Client: The target is a Selenomonadaceae protein with a ribosomal protein eL8/eL30/eS12/Gadd45 domain. Where does my 76-residue minibinder sit on it?

Target: MNEQKIFNLLGMAQRAGRIASGDFAVTKAVEGKKARLLLVAKDASEETRKRYRQLAAKAKIELFYLGDRELLGHCIGKDFRAVAAVLDAGFANAIAKHCRSDSDTGVD

Starting binder: SLREEQELMVRLYHLMLREVEKARKEMKGKSQEEKREIGRRLKRKMKKEFQQLENPDYRELLEEILRGYVEALLAE

Structure prediction before any mutation:
Amino acid sequence: MNEQKIFNLLGMAQRAGRIASGDFAVTKAVEGKKARLLLVAKDASEETRKRYRQLAAKAKIELFYLGDRELLGHCIGKDFRAVAAVLDAGFANAIAKHCRSDSDTGVD
Amino acid sequence: SLREEQELMVRLYHLMLREVEKARKEMKGKSQEEKREIGRRLKRKMKKEFQQLENPDYRELLEEILRGYVEALLAE
């Protein structure tokens, strides 16, 4: 299961200051062209998932579903989060490779 | 300590960012073969620096990130 490696990478990215999380910060990061990868909790509402699929498609950035809101929040030192953006090309590339190889994190 | 190791990891990440930028500048106007050699030098240098970390998991994660940067540089 590559999920543990993905969560470890997200924790490191957060410690390096390269994560935005929550609706407002992620939307701003995408609009400001700083977001390189989006991660959405699998238990996010259909409305939330649709919103971020559309946002990612318009911006031409990859989006993956990962864990749940509690796990996604916890790995970056927060309570719960439906969405996070990776703000760094190196972290984004490493994380995306693990997401692509893990059937549990595929795009829905 | 764990905190000291994590702080070292963050410092090495920032060193890697500086070295990636130096490599990007060196690659300007170079052939793909020359760019690949510059990328190999960058990887060798940073892997040596990552040996300062005692935790092999931190070394592996930084090496993964480094590979991501080198791939991005070669695609530019």

Consultant: Binder helices 1 and 3 meet a mostly helical site. The target's Leu9, Met12, Ala16, Gly90 and Phe91 form a nonpolar patch, bordered by Lys5, Arg15, Arg18, Asp88, Asn93, Lys97 and His98. All structures and binding effects here come from computation, not measurement.

Client: The first trial is Tyr69Ser, in helix 3. What happens?

Consultant: It scores level with the parent, meaning the best design so far, and is not kept. Tyrosine hydrogen-bonds to target Asp88 and rests on Gly90, which serine only grazes. Binder Gln6 also loses its hydrogen bond to target Arg15, so neither bond seems essential.

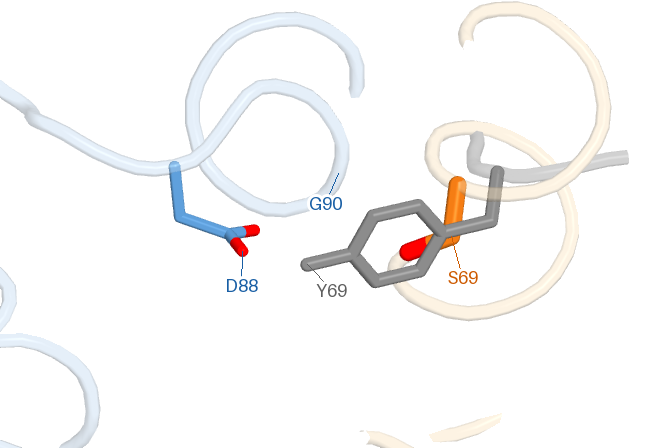
Tyr69Ser, with the old side chain gray, the new one orange, and target Asp88 and Gly90 blue. The close-ups each come from a single predicted structure, whose polar contacts are dashed; the text goes by what most predictions agree on, which may be fewer bonds.

Client: And Leu61Trp, in the same helix?

Consultant: The modelled interface holds steady. Tryptophan covers target Leu9 and Met12 as leucine does, while the binder's Gln6 bond again drops out. The extra bulk brings no evident benefit.

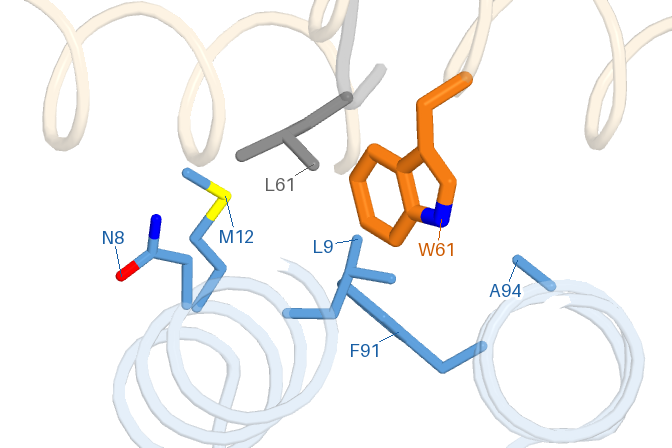
Leu61Trp beside target Asn8, Leu9 and Met12.

Client: What about Ile65Arg, a turn further along?

Consultant: That scores below the parent. Isoleucine lies against target Leu9, Gly90 and Phe91, whereas the arginine variant cannot be placed reliably. A long, charged side chain probably suits this nonpolar patch poorly.

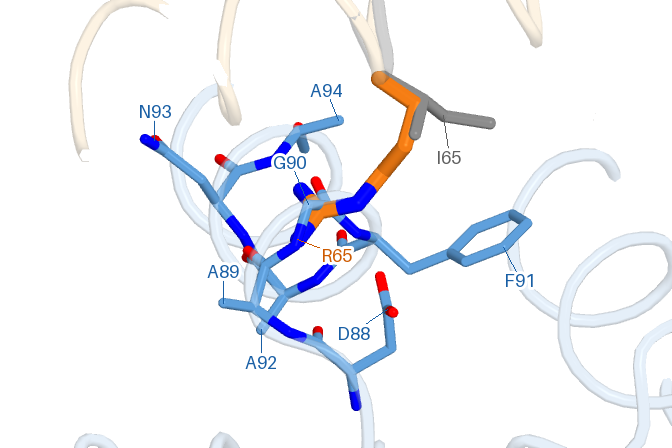
Ile65Arg laid onto the parent's pose, near target Gly90, Phe91 and Ala94.

Client: How does Glu64Ser fare next door?

Consultant: About the same as the parent. Serine gives up glutamate's hydrogen bond to target His98 and makes no lasting contact, so that bond looks dispensable here.

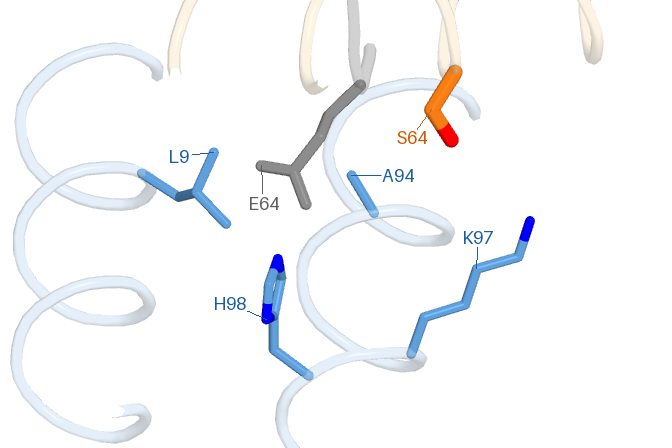
Glu64Ser with target Ala94, Lys97 and His98.

Client: And Tyr13Trp, over in helix 1?

Consultant: It makes no real difference. Both rings cover target Ala16 and Phe91. Tryptophan trades the hydrogen bond to target Asp88 for contact with Arg18, and binder Gln6 stops leaning on target Arg15.

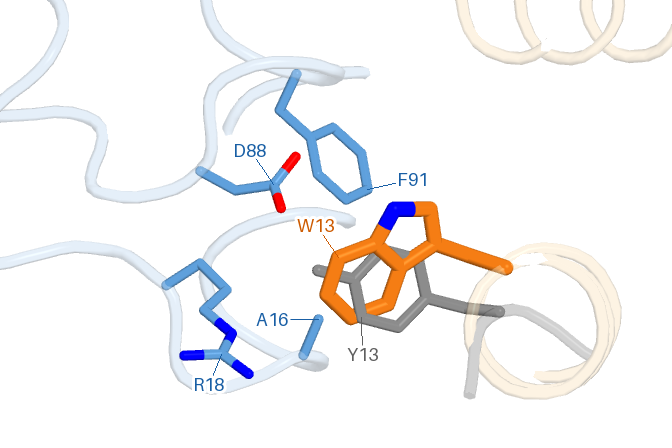
Tyr13Trp among target Ala16, Arg18, Asp88 and Phe91.

Client: What does Ile65Val do?

Consultant: The modelled interface improves, and this becomes the parent. Valine, one carbon smaller, keeps target Gly90 and Phe91 but lets go of Leu9, and binder Gln6 loses its hydrogen bond. Those losses do not explain the gain; perhaps a smaller nonpolar group lets the helix settle better.

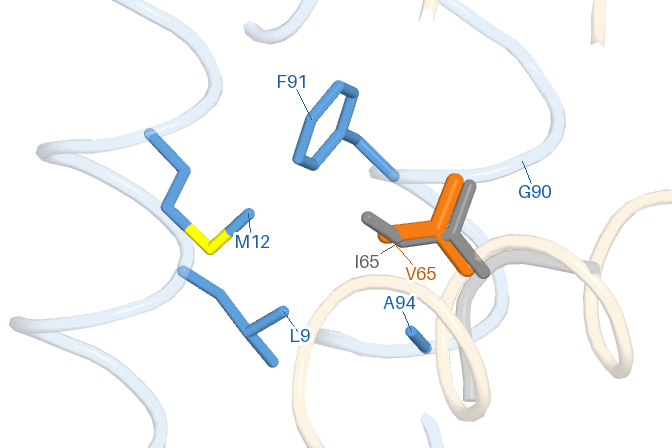
Ile65Val facing target Leu9, Gly90 and Phe91.

Client: How about Leu61Tyr?

Consultant: It ties with the new parent, so leucine stays. Both touch target Asn8, Leu9 and Met12, and tyrosine's added hydrogen bond to Asn8 brings no predicted advantage.

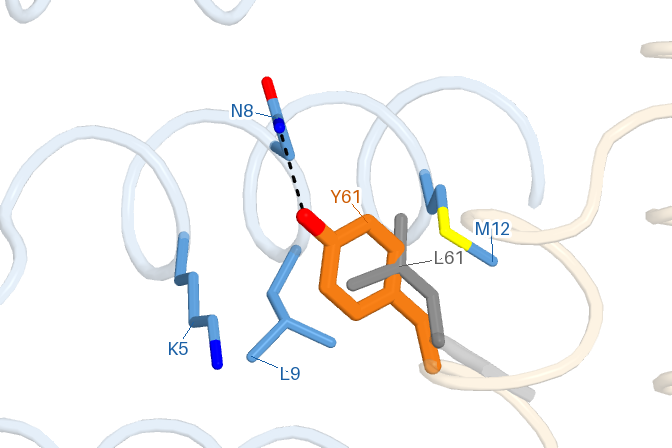
Leu61Tyr near target Asn8, Leu9 and Met12.

Client: What happens with Tyr69Ser on this parent?

Consultant: It scores far above the parent and is carried forward. Tyrosine's hydrogen bond to target Asp88 and its packing against Asp88 and Gly90 give way to a light touch on Gly90. The same change is neutral alongside binder Ile65, so its value depends on Val65. Possibly the helix seats best when both side chains shrink.

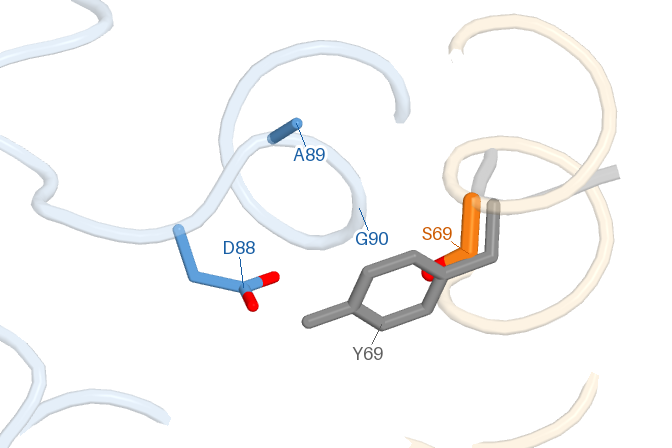
Tyr69Ser opposite target Asp88, Ala89 and Gly90.

Client: And Glu60Gly, earlier in helix 3?

Consultant: The result is neutral, and glutamate stays. Glycine forfeits the salt bridge to target Lys5, which may be worth little because water competes for such charges.

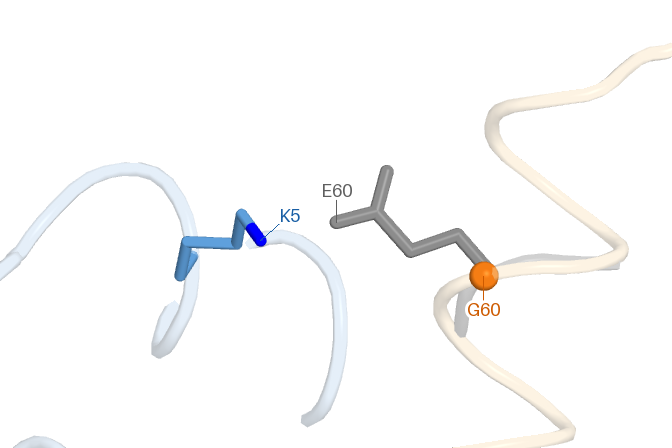
Glu60Gly with target Lys5.

Client: What comes of Glu64Trp?

Consultant: The modelled interface deteriorates. In this parent, glutamate forms a salt bridge with target Lys5 and a hydrogen bond with His98. Tryptophan merely lies against those two and Leu9, and binder Glu60 loses its Lys5 bridge too. Bulk seems a poor substitute for those polar pairings.

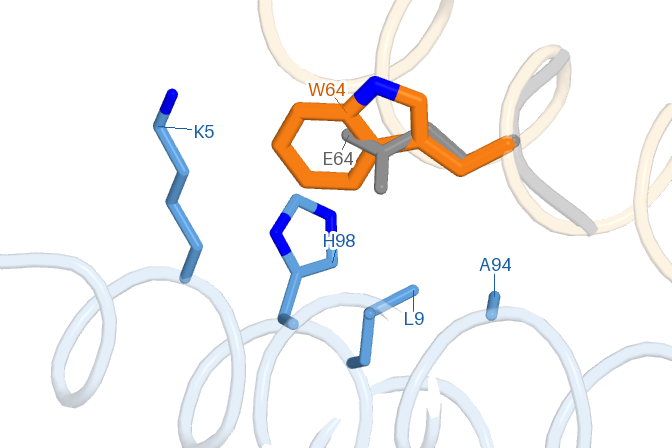
Glu64Trp beside target Lys5, Leu9 and His98.

Client: How does Leu61Met compare?

Consultant: It scores alongside the parent. Methionine, also nonpolar, reproduces leucine's contacts with target Asn8, Leu9 and Met12. Binder Glu64 loses its bridge to target Lys5 at no apparent cost.

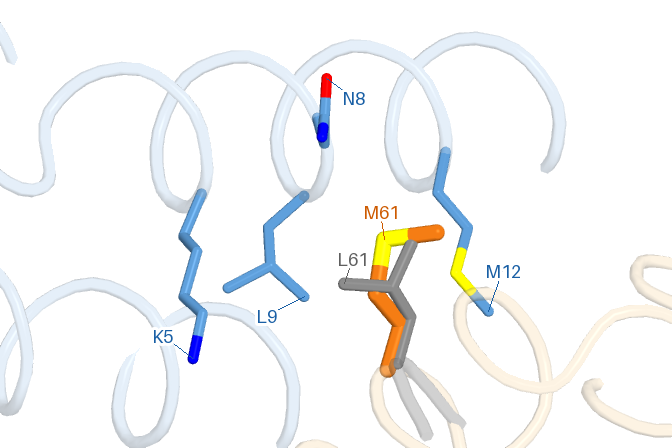
Leu61Met against target Asn8, Leu9 and Met12.

Client: And Glu64Ile?

Consultant: That falls far below the parent. Isoleucine touches target Lys5, Leu9, Ala94 and His98 but cannot make glutamate's polar bonds. Since serine is tolerated in the starting design, the trouble may be greasy bulk beside polar groups more than the missing bonds.

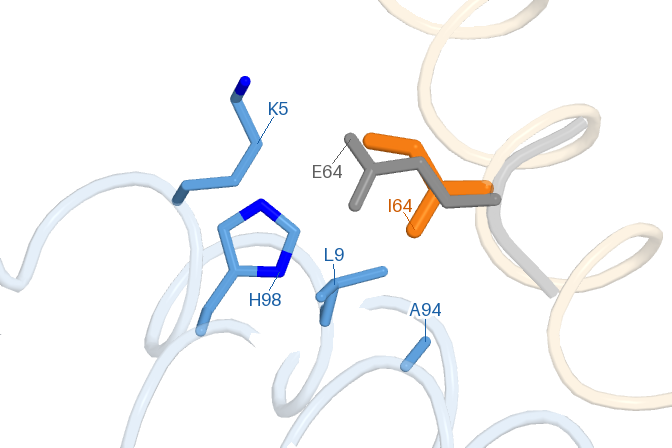
Glu64Ile among target Lys5, Leu9, Ala94 and His98.

Client: What about Val65Thr + Ser69Asp + Glu71Asn, all in helix 3?

Consultant: The modelled interface deteriorates sharply, and no dependable placement emerges. Threonine adds a hydroxyl where valine meets target Gly90 and Phe91, aspartate may repel target Asp88, and asparagine cannot keep glutamate's salt bridge to target Lys97. Any of them could be responsible.

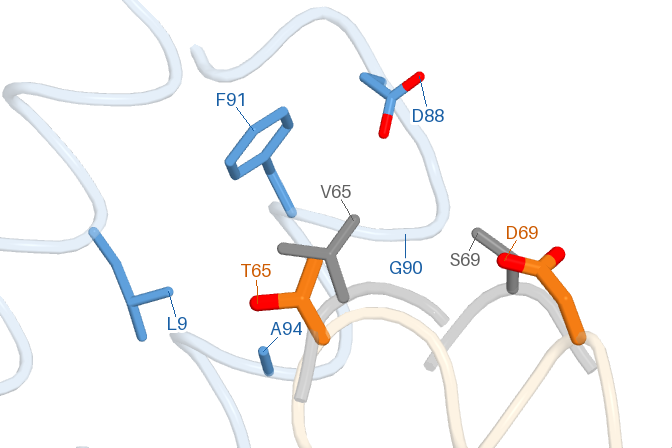
Val65Thr and Ser69Asp near target Asp88, Gly90 and Phe91.

Client: And Tyr13Met + Leu61Gly + Ser69Asn?

Consultant: Together they score far below the parent. Methionine keeps target Ala16 and Phe91 but loses Arg18 and Asp88. Glycine scarcely reaches target Leu9 and Met12, and asparagine only brushes Ala89 and Gly90. Binder Asp57 gains a backbone hydrogen bond to target Asn8, while binder Glu64 loses its salt bridge. Thinner packing on both helices is a plausible cause.

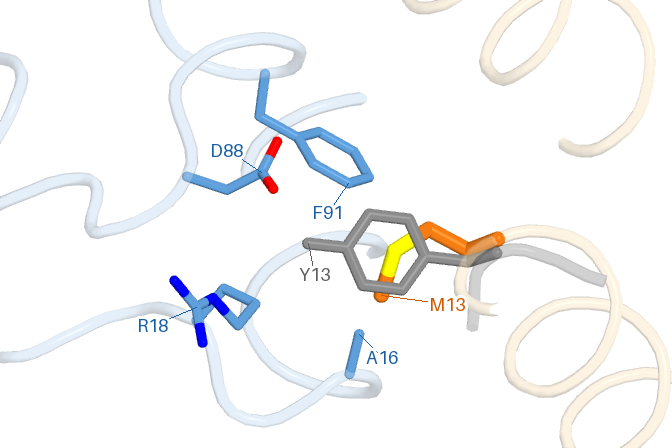
Tyr13Met with target Ala16, Arg18, Asp88 and Phe91.

Client: How does Met9Gln + Leu61Gln + Arg67Glu turn out?

Consultant: It scores above the parent, and all three changes are kept. In helix 1, Gln9 retains methionine's contact with target Met12 and adds a hydrogen bond to Arg15. In helix 3, Gln61 holds only target Leu9, and Glu67 just reaches target Lys97, where arginine has no stable partner. Binder Tyr13 gains target Met12, and binder Glu64 loses its salt bridge. The new bond or better charge matching may help, but no change is isolated.

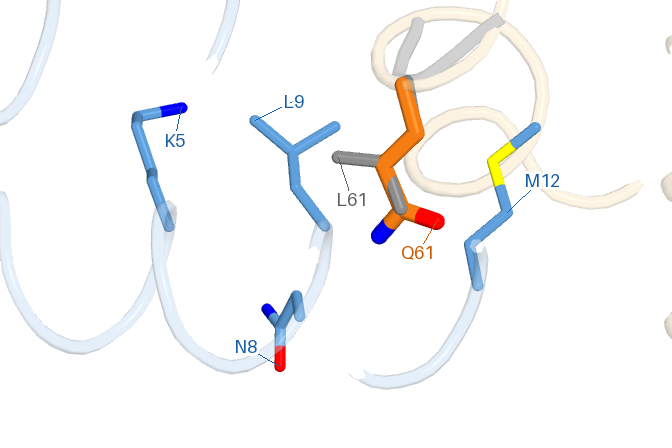
Leu61Gln beside target Asn8, Leu9 and Met12.

Client: What of Tyr13Phe + Leu17Phe + Glu60Met?

Consultant: The modelled interface is no better or worse, so the parent stands. Phe13 still meets target Ala16, Arg18, Asp88 and Phe91, without tyrosine's hydrogen bonds or its contact with Met12, which binder Gln61 picks up. Phe17, in helix 1, is as marginal as leucine, and Met60 drops the bridge to target Lys5. The ring at 13 appears to matter more than its hydroxyl.

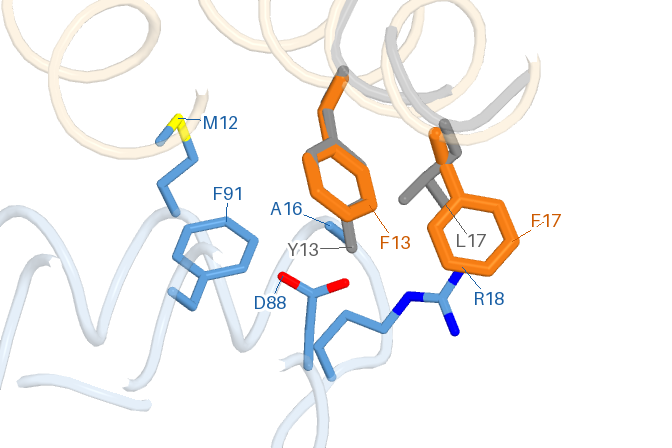
Tyr13Phe and Leu17Phe near target Ala16, Arg18, Asp88 and Phe91.

Client: And Glu63Ile, in helix 3?

Consultant: It comes out even. Neither side chain makes steady contact with the target, which probably explains the indifference.

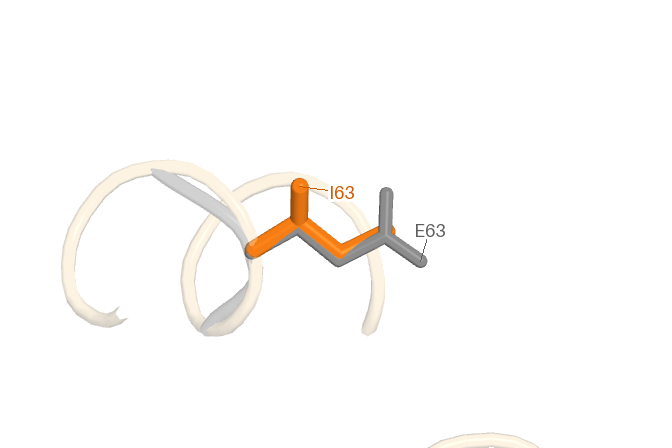
Glu63Ile, with no target residue close enough to draw.

Client: How about Tyr13Glu + Leu62Val + Glu64Tyr?

Consultant: This trial lands far below the parent. Glu13 gains a salt bridge to target Arg15 but abandons the ring's broad footprint, and binder Gln6, Gln9 and Val10 each lose packing. Val62 keeps target Met12, joined by binder Tyr58. Tyr64 lies on target Ala94, Lys97 and His98 without glutamate's hydrogen bond. Both the missing ring at 13 and the bulk at 64 are suspects.

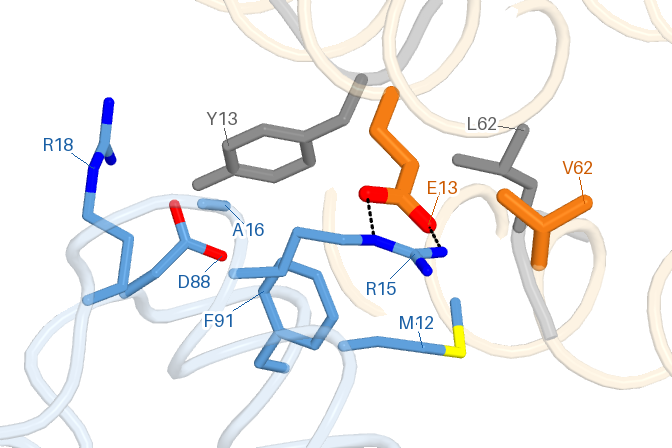
Tyr13Glu and Leu62Val with target Met12, Arg15, Ala16 and Phe91.

Client: And Gln6Asp + Val10Met + Gly68Ser?

Consultant: The modelled interface deteriorates badly. In helix 1, Asp6 turns a contact with target Arg15 into a salt bridge, and Met10 adds target Met12. In helix 3, Ser68 replaces glycine's backbone bond to target Asn93 with one to the Ala94 backbone, pressing on Gly90, Asn93 and Ala94. Binder Tyr13 loses packing against target Arg18 and Asp88. Serine or methionine might wedge the surfaces apart, though the trial cannot separate the three changes.

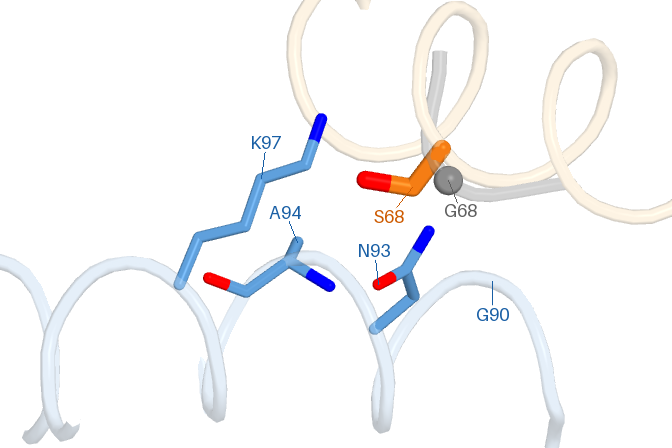
Gly68Ser facing target Gly90, Asn93, Ala94 and Lys97.

Client: Which design is best overall?

Consultant: The one carrying Met9Gln + Leu61Gln + Ile65Val + Arg67Glu + Tyr69Ser. It scores far above the start, with a confidently predicted interface.

Final binder: SLREEQELQVRLYHLMLREVEKARKEMKGKSQEEKREIGRRLKRKMKKEFQQLENPDYREQLEEVLEGSVEALLAE

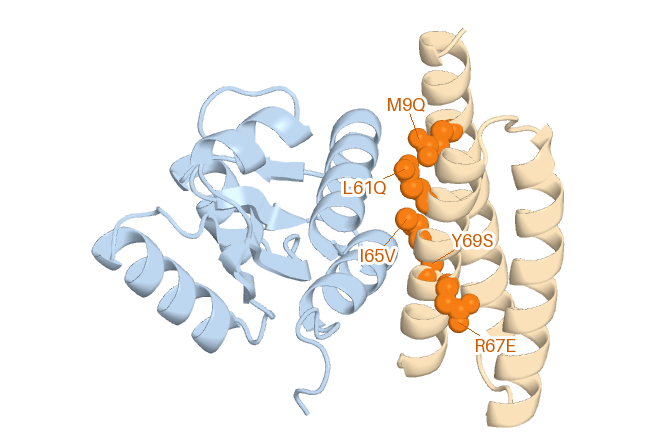
The final complex, with the target pale blue, the binder pale orange, and side chains that differ from the start as orange spheres.

Client: So what does this target want from a binder?

Consultant: The predictions favor a low-profile helix 3 over target Gly90 and Phe91: compact, nonpolar Val65 paired with small Ser69, and probably Gly68 against target Asn93. On helix 1, they appear to favor an aromatic ring at 13, covering target Ala16 and Phe91. Binder Gln9 and Leu62 cover target Met12, while Gln9, Glu64 and Glu71 offer polar partners to target Arg15, His98 and Lys97, respectively.

Binder positions 60 and 63 look permissive, and 61 accepts several sizeable side chains. The predictions disfavor arginine at 65 and bulky nonpolar residues at 64. With less certainty about the culprit, they also disfavor combinations that remove the ring at 13, strip 61 to glycine, enlarge 68, or pair a polar 65 with an acidic 69.